# Fitting a helical minibinder to a cyclophilin-like domain

How does a helix bind a surface where oily and polar groups lie side by side? Covering hydrophobic side chains is generally favorable, but a polar group that loses its water needs a new partner. The target, a cyclophilin-like domain-containing protein from Staphylococcaceae, poses this problem with strands that mix aliphatic, aromatic and acidic residues, bordered by largely polar loops.

Target sequence: MNTVKIKVEDTIFTANFFDNPTAIEIENLLPLKLTMKELNNNEKYYNFPQNFSKNPQFIKQINKGDIMLYQDNCLVIFYKDFTTNIQYTPIGKINNVENLGIIDNSSDISVSFII

Starting minibinder, 72 residues: MTDEERLELVIELVKERMRSEGASEEDIEIMGNDVIRLFARLGPKIEALVDDEEDLSQVMAEKYLEEWRKGQ

A model of the two together, with the target as the first chain:
């Protein structure tokens, strides 16, 4: 499990990336600066132009701070809790979730991922 | 039809079919919200494969129901 810094505006989050093949593939692309889009008032996402390996899991309970891959190219940061039937490949989890309120808005955000 | 109008139609189609298949109200509510995500991510792929716009909403609903059935 590797620690990744995630910077949004003036706020720095830390996240732990899991040791699965998919998370490693994404970690190997860092540093990244992504424009992440808003969806459904509970997630920010980015569609990579390339595909990654995937191992979709039934998660059921999403918690704020979860970082997931949807299908083979869509990186998602969730900033609210909810229940879902959609499968995701787990990528990582943000540690300091109490500060995630800064991305609780309808706007696209610029997100830097830094090792 | 606008994307917003199509989204609402697809949500109602999925919910109606889930009710007819005996899904719980809890599962129907969860899947209604899940359709928003599926529409954003799979919708463009399905639209590219369907020539007849009259069928598009039905095809989307069926594809999204397939995902729910796999989780049963």
């Amino acid at each position: 499990m590797n620690t990744v810094k995630i910077k949004v505006e003036d706020t720095i989050f830390t996240a732990n990336f899991f040791d699965n093949p998919t998370a490693i593939e994404i970690e190997n692309l860092l540093p990244l600066k992504l424009t992440m889009k808003e969806l459904n008032n509970n997630e920010k996402y980015y569609n990579f132009p390339q595909n990654f390996s995937k191992n979709p899991q039934f998660i059921k309970q999403i918690n704020k701070g979860d970082i997931m891959l949807y299908q083979d190219n869509c990186l998602v940061i969730f900033y609210k809790d909810f229940t879902t039937n959609i499968q995701y490949t787990p990528i990582g989890k943000i540690n300091n979730v109490e500060n995630l309120g800064i991305i609780d808005n309808s706007s696209d955000i610029s997100v830097s991922f830094i090792i | 039809m606008t994307d917003e109008e199509r989204l609402e139609l697809v949500i109602e189609l999925v919910k109606e079919r889930m009710r007819s298949e005996g899904a719980s109200e809890e599962d129907i509510e969860i899947m209604g919200n899940d359709v928003i995500r599926l529409f954003a991510r799979l919708g463009p792929k399905i639209e590219a494969l369907v020539d007849d716009e009259e069928d598009l909403s039905q095809v989307m609903a069926e594809k999204y129901l397939e995902e729910w059935r796999k989780g049963q």

Every structure here is computed, and every effect on binding is estimated from the modelled interface rather than measured.

The starting binder meets the target through helix 2. Its Ile30, Asp34 and Leu38 lie against the target loop that includes Thr83 to Ile86. Binder Ile36 and Ala40 touch target Asn40 and Leu39, respectively. Binder Arg37 and Arg41 form salt bridges with target Glu43, and binder Lys45 hydrogen-bonds to target Gln71. Mutations are always in the binder, and each design is compared with its parent, the best design so far.

## Helix 2 along the target's Thr84 loop

Problem 1. What happens when helix 2 takes on larger side chains through Ile30Tyr and Ile36Arg?

Solution. The pair is predicted to impair binding severely. In the parent, Ile30 rests on target Thr83 and Thr84, and Ile36 on target Asn40. The mutant cannot be placed reliably on the target, so we cannot tell which replacement is responsible.

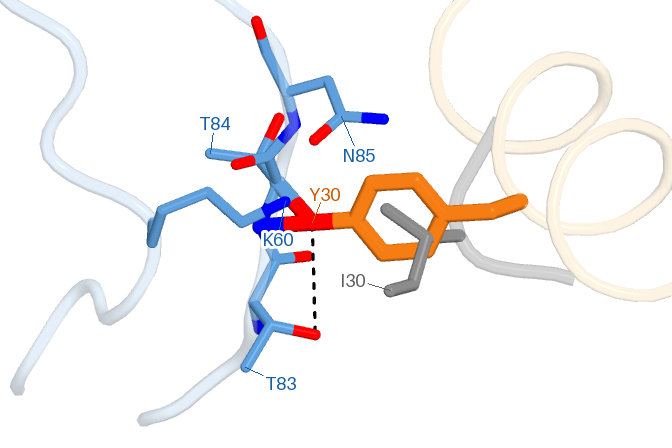
Ile30Tyr near target Thr83, Thr84 and Asn85, with the old side chain in gray, the new one in orange and target residues in blue. Here and below, any dashes link polar atoms that lie close in one sampled model; the text goes by what most predictions agree on, which may be fewer bonds.

Problem 2. How does a charge reversal in helix 2, Asp34Arg, fare?

Solution. Predicted binding is greatly impaired. Asp34 hydrogen-bonds to target Thr84 and the backbone of Asn85 while lying against Ile86. With arginine, no dependable binding arrangement emerges. A long, positive hydrogen-bond donor is probably a poor substitute for a short acceptor here.

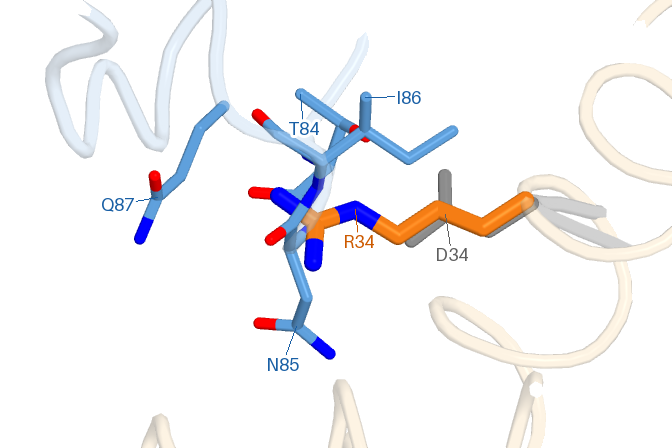
Asp34Arg, overlaid on the parent's pose, with target Thr84, Asn85, Ile86 and Gln87.

Problem 3. What if Asp27Ala, Ile30Ser, Asp34Gln and Arg41His are made together along helix 2?

Solution. They are predicted to impair binding heavily. Asp27 has no stable target contact, but the other mutations alter both the residues facing the Thr84 loop and an arginine paired with target Glu43. The resulting complex is too uncertain to show new contacts.

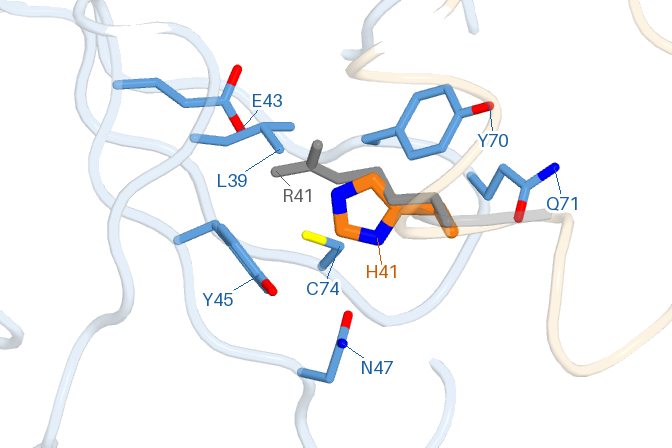
Arg41His among target Glu43, Tyr45, Tyr70 and Cys74.

## The strands around target Glu43 and the neighboring loops

Problem 4. What does Arg41Tyr, trading a charge for an aromatic ring in helix 2, do?

Solution. It is predicted to improve binding greatly, and this design becomes the parent. Arginine pairs with target Glu43 and lies against Tyr45, Tyr70 and Cys74. Tyrosine keeps that packing, extends it to target Leu39, Val76 and Tyr88, and hydrogen-bonds to Glu43 and Tyr88. The ring seems to fill a hydrophobic pocket while its hydroxyl satisfies the polar groups there. Elsewhere, binder Leu42 gains contact with target Tyr70, and binder Arg37 loses its hydrogen bond to target Asn42.

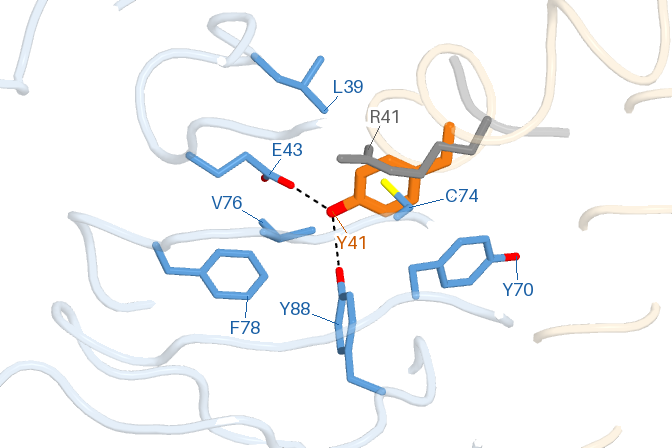
Arg41Tyr with target Leu39, Glu43, Tyr70, Val76 and Tyr88.

Problem 5. And a tyrosine two helical turns earlier, Asp34Tyr?

Solution. This mutation is predicted to impair binding severely. The aspartate's hydrogen bonds to the target's Thr84 loop give way to a complex with no trustworthy placement. The ring is plausibly too bulky for a spot that suits a small carboxylate.

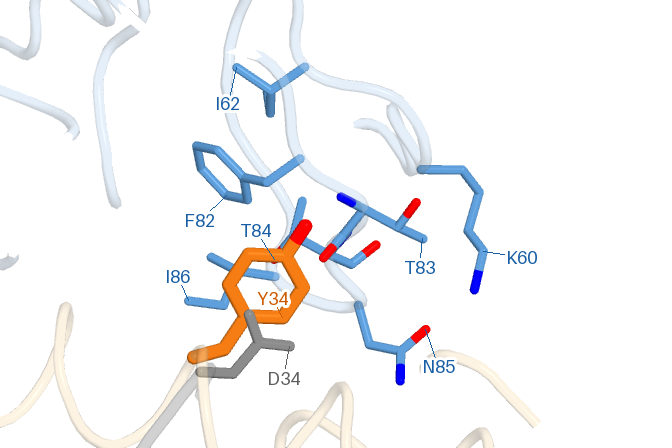
Asp34Tyr, superimposed on the parent's pose, beside target Thr83, Thr84, Asn85 and Ile86.

Problem 6. Suppose Asp34Tyr comes with Ala40Val and Leu42Phe in helix 2 and Met60Tyr in helix 3. What then?

Solution. Modelled binding is again greatly impaired. In the parent, Ala40 touches target Leu39 and Tyr45, Leu42 touches target Tyr70, and Met60 makes no lasting contact. The mutant finds no convincing position. Asp34Tyr could account for this alone, so we learn little about its companions.

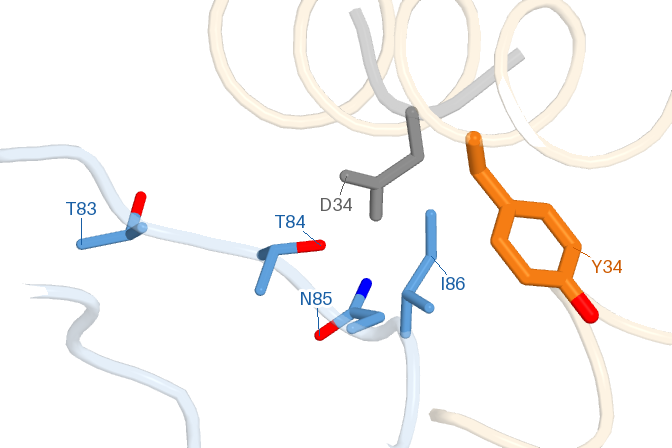
Asp34Tyr with target Thr83, Thr84, Asn85 and Ile86.

Problem 7. What follows from two smaller, neutral polar residues in helix 2, Arg37Gln and Leu42Ser?

Solution. Together they are predicted to improve binding, and both are carried forward. Gln37 gives up arginine's salt bridge to target Glu43 and its packing against Phe82 and Ile86, but stays on Leu39 and hydrogen-bonds to Asn40 and Glu43. Ser42 only grazes target Tyr70, which now hydrogen-bonds to binder Glu67 in helix 3. Binder Asn33 also gains a hydrogen bond to target Asn40. The new polar contacts may outweigh the lost packing, though neither mutation can be credited alone.

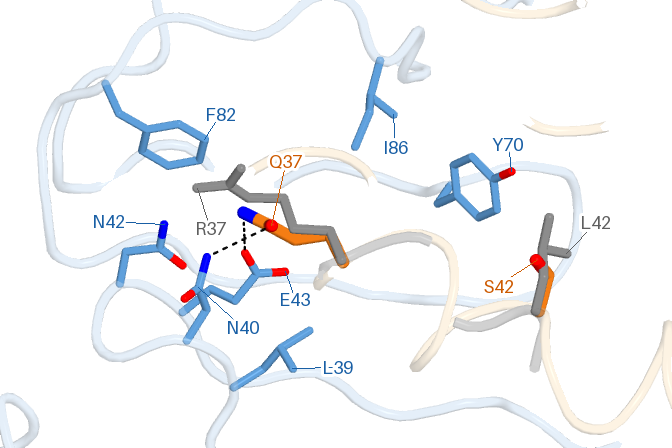
Arg37Gln and Leu42Ser with target Leu39, Asn40, Glu43 and Tyr70.

Problem 8. How do Ile36Tyr, Leu38Phe and Ala40Ile in helix 2, plus Glu67Phe in helix 3, change matters?

Solution. The set is predicted to impair binding strongly. Each new residue still reaches the target: Tyr36 adds Leu39 to the Asn40 contact, Phe38 keeps Ile86 and makes a backbone hydrogen bond with Tyr70, and Ile40 keeps Leu39 but loses Tyr45. Phe67 leaves target Tyr70 for Asn85 and Ile86. Meanwhile, the hydrogen bonds from binder Gln37 to target Asn40 and binder Tyr41 to target Tyr88 disappear, suggesting that the added bulk shifts the fit.

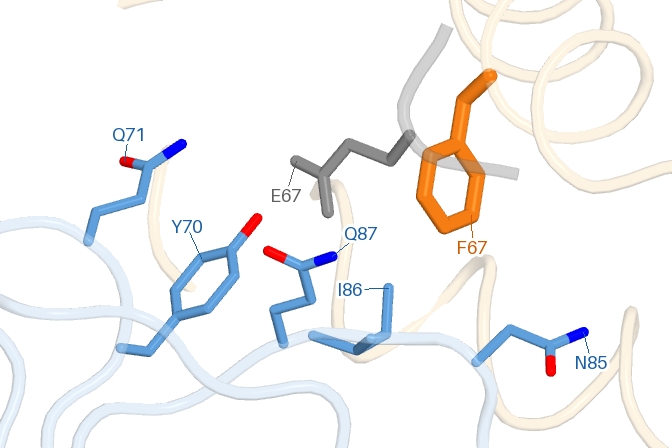
Glu67Phe with target Tyr70, Asn85 and Ile86.

Problem 9. What should we expect of Ile30Tyr, Asn33Val, Tyr41Gln and Ser42Met, all in helix 2?

Solution. Predicted binding is severely impaired, and the binder's placement becomes uncertain. Valine cannot make Asn33's side-chain hydrogen bond to target Asn40, and glutamine lacks the ring that fills the pocket. Either could matter, as could the larger residues facing target Thr83 and Tyr70.

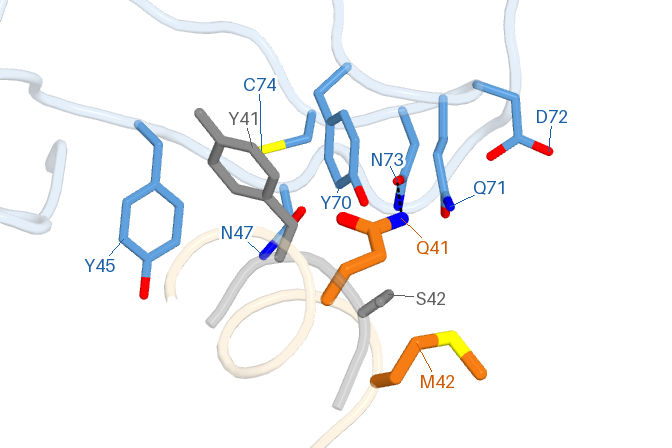
Tyr41Gln and Ser42Met near target Tyr45, Tyr70, Gln71 and Cys74.

Problem 10. What comes of Gln37Arg in helix 2, alongside Arg19Lys in helix 1, Asp52Glu in a loop and Gln58Glu in helix 3?

Solution. The combination is predicted to improve binding, and all four mutations enter the parent. Arg37 recovers its salt bridge to target Glu43 and its packing against Phe82 and Ile86, while the hydrogen bonds to target Asn40 go. Binder Tyr41 gains a backbone hydrogen bond with target Asn47 and loses its packing, though not its hydrogen bond, with Glu43. The other mutated positions have no consistent target contact before or after. Arginine is a tempting explanation, but it is not isolated here.

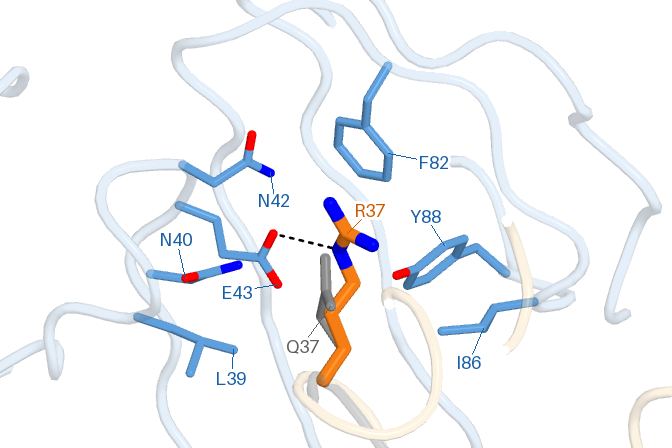
Gln37Arg with target Leu39, Glu43, Phe82 and Ile86.

## The flanks of the helix 2 contact

Problem 11. How does the binder respond to more hydrophobic residues in helix 2, Asp27Leu and Ala40Phe?

Solution. These are predicted to impair binding. Position 27 still only brushes target Asn85, and Phe40 meets the same target residues as alanine, Leu39 and Tyr45. However, binder Arg37 stops packing against target Leu39, and binder Glu67 against target Tyr70. The larger side chains may disturb the fit without finding new partners.

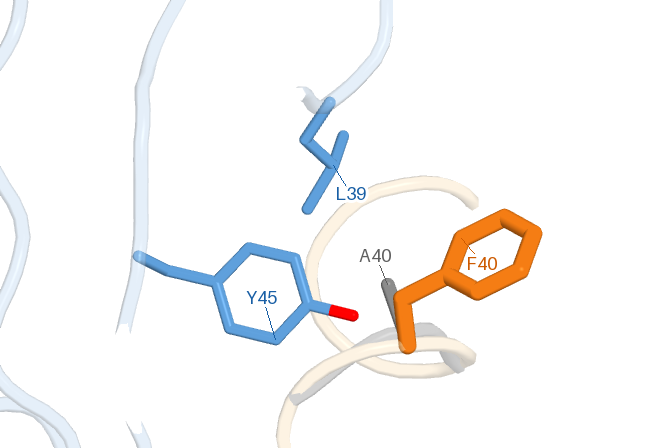
Ala40Phe beside target Leu39 and Tyr45.

Problem 12. What does Asp34Gln, a slightly longer and neutral side chain, do alone?

Solution. Even this modest change is predicted to impair binding greatly. Gln34 keeps a hydrogen bond to target Thr84 and contact with Ile86, but loses the bond to the Asn85 backbone. Binder Ile30 also comes off target Thr83 and Thr84. Aspartate's short reach may be what lets the helix lie close to this loop.

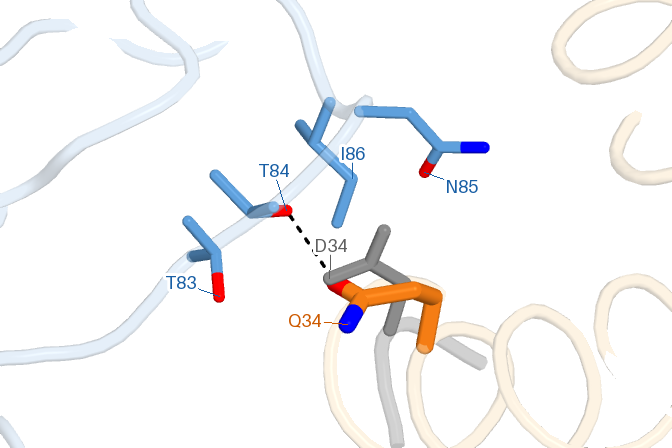
Asp34Gln with target Thr83, Thr84, Asn85 and Ile86.

## The pocket by target Tyr88 and its surroundings

Problem 13. Where do Ile30Leu, Tyr41Val and Lys45Arg in helix 2, with Lys70Tyr in helix 3, take us?

Solution. Computed binding is heavily impaired. Val41 still touches target Tyr45, Tyr70 and Cys74, but misses Val76 and Tyr88 and makes none of tyrosine's hydrogen bonds. Leu30 keeps only target Thr83, and binder position 70 remains marginal. Arg45 preserves the parent's salt bridge to target Asp72 and adds a hydrogen bond to Asn73, while binder Asp27 pairs with target Lys60. These peripheral gains apparently cannot offset the losses.

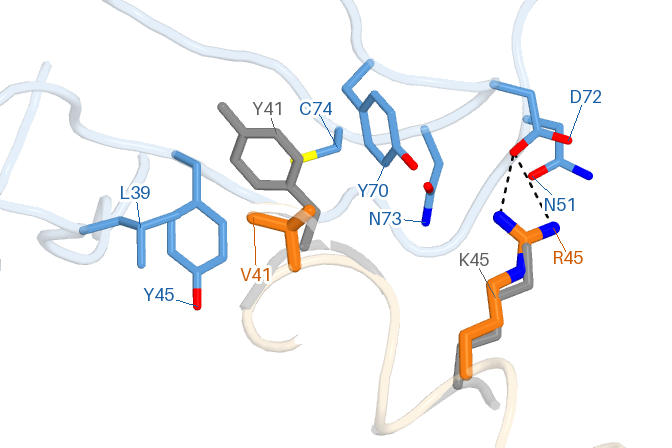
Tyr41Val and Lys45Arg with target Tyr45, Tyr70, Asp72, Asn73 and Cys74.

Problem 14. What about Leu9Lys in helix 1 with Asp27Glu, Tyr41Arg and Ser42Thr in helix 2?

Solution. This design is predicted to impair binding sharply. Arg41 pairs with target Glu43 and hydrogen-bonds to Tyr88, yet lacks tyrosine's packing against Tyr45, Cys74, Val76 and Tyr88. The other new residues touch the target faintly at most. Binder Lys45 loses its salt bridge to target Asp72, and binder Glu67 its hydrogen bond to target Tyr70. Design 4 makes the loss of tyrosine a likely contributor.

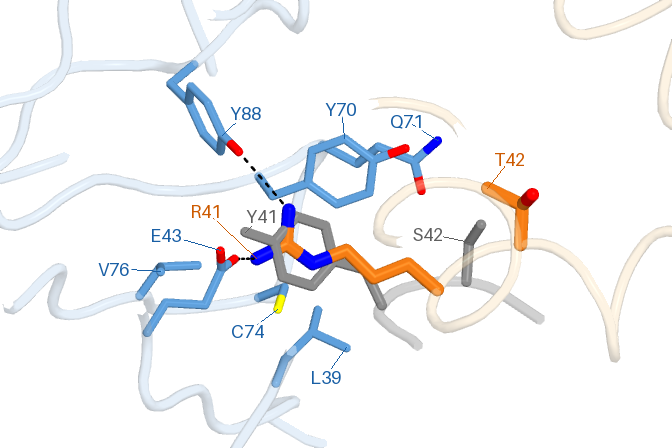
Tyr41Arg and Ser42Thr with target Glu43, Tyr70, Gln71 and Tyr88.

Problem 15. How does Asp34Tyr behave in the present parent?

Solution. It is once more predicted to impair binding severely, but now the contacts are interpretable. Tyr34 leans on target Asn85 and Ile86 without aspartate's hydrogen bonds. As with glutamine, binder Ile30 loses target Thr83 and Thr84, supporting the idea that larger residues push this end of the helix away.

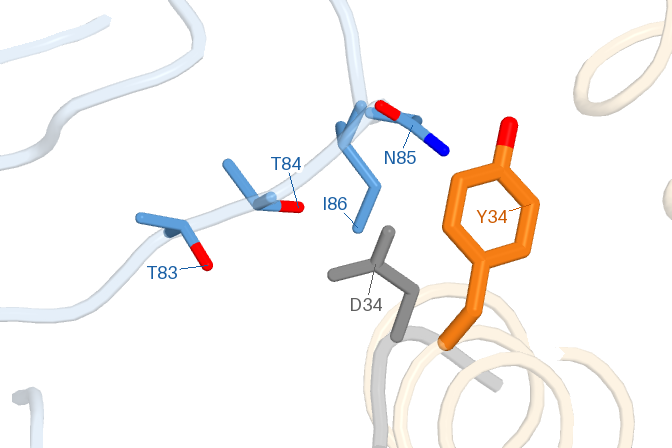
Asp34Tyr alongside target Thr83, Thr84, Asn85 and Ile86.

Problem 16. What results from Tyr41Lys in helix 2 and Glu67Asp in helix 3?

Solution. The two are predicted to impair binding greatly. Lys41 forms a salt bridge with target Glu43 and lines part of the pocket, but misses Val76 and Tyr88. The shorter Asp67 loses target Tyr70 and only skims Phe58, Asn85 and Gln87. Either loss may contribute.

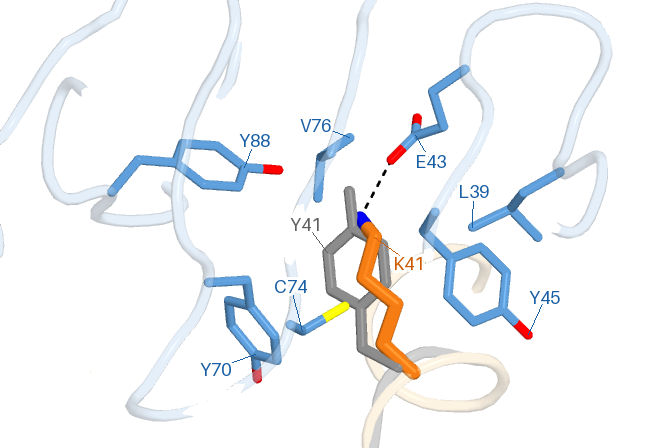
Tyr41Lys among target Glu43, Tyr45, Tyr70, Val76 and Tyr88.

Problem 17. What does a flexible hydrophobic side chain, Tyr41Met, do on its own?

Solution. Methionine is predicted to impair binding. It contacts target Leu39, Tyr45, Tyr70 and Cys74, but loses Val76, Tyr88 and tyrosine's hydrogen bonds. Binder Ala40 also leaves target Tyr45, although binder Arg37 gains a hydrogen bond to target Thr84. Hydrophobic filling seems to do only part of tyrosine's job.

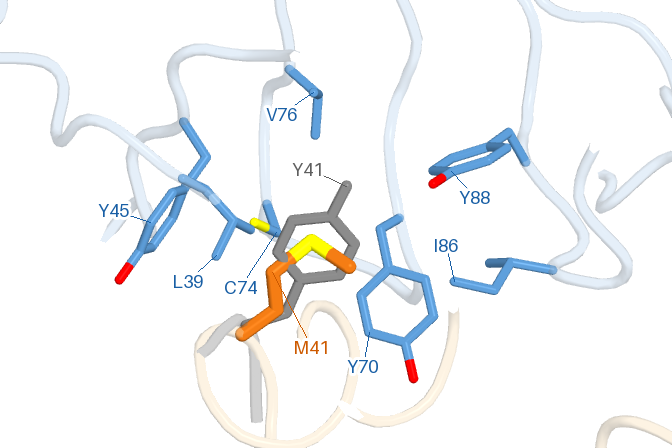
Tyr41Met with target Leu39, Tyr45, Tyr70, Cys74, Val76 and Tyr88.

## The whole interface

Design 10 is the best overall, with a confidently modelled interface and greatly improved predicted binding over the start. It carries Arg19Lys, Arg41Tyr, Leu42Ser, Asp52Glu and Gln58Glu.

Final sequence: MTDEERLELVIELVKERMKSEGASEEDIEIMGNDVIRLFAYSGPKIEALVDEEEDLSEVMAEKYLEEWRKGQ

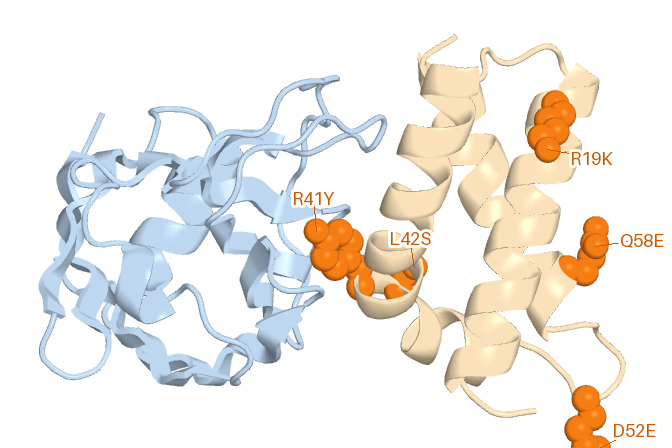
The final complex, with the target in pale blue, the binder in pale orange and side chains that differ from the start as orange spheres.

What, then, does this target want? The predictions favor two anchors on binder helix 2. Position 41 does best as tyrosine, combining a ring that packs against target Tyr45, Tyr70, Cys74 and Val76 with hydrogen bonds to Glu43 and Tyr88. Position 34 does best as aspartate, a short acceptor for target Thr84 and the Asn85 backbone.

The supporting positions are less certain because they change only in combination. The favored designs keep binder Ile30, Ile36 and Leu38 for packing, small residues at 40 and 42, arginine or glutamine at 37 facing target Glu43, Lys45 near target Asp72, and Glu67 reaching target Tyr70. The predictions argue against enlarging Asp34, replacing Tyr41 with a merely charged or merely oily side chain, and crowding the flanks with bulky hydrophobic residues.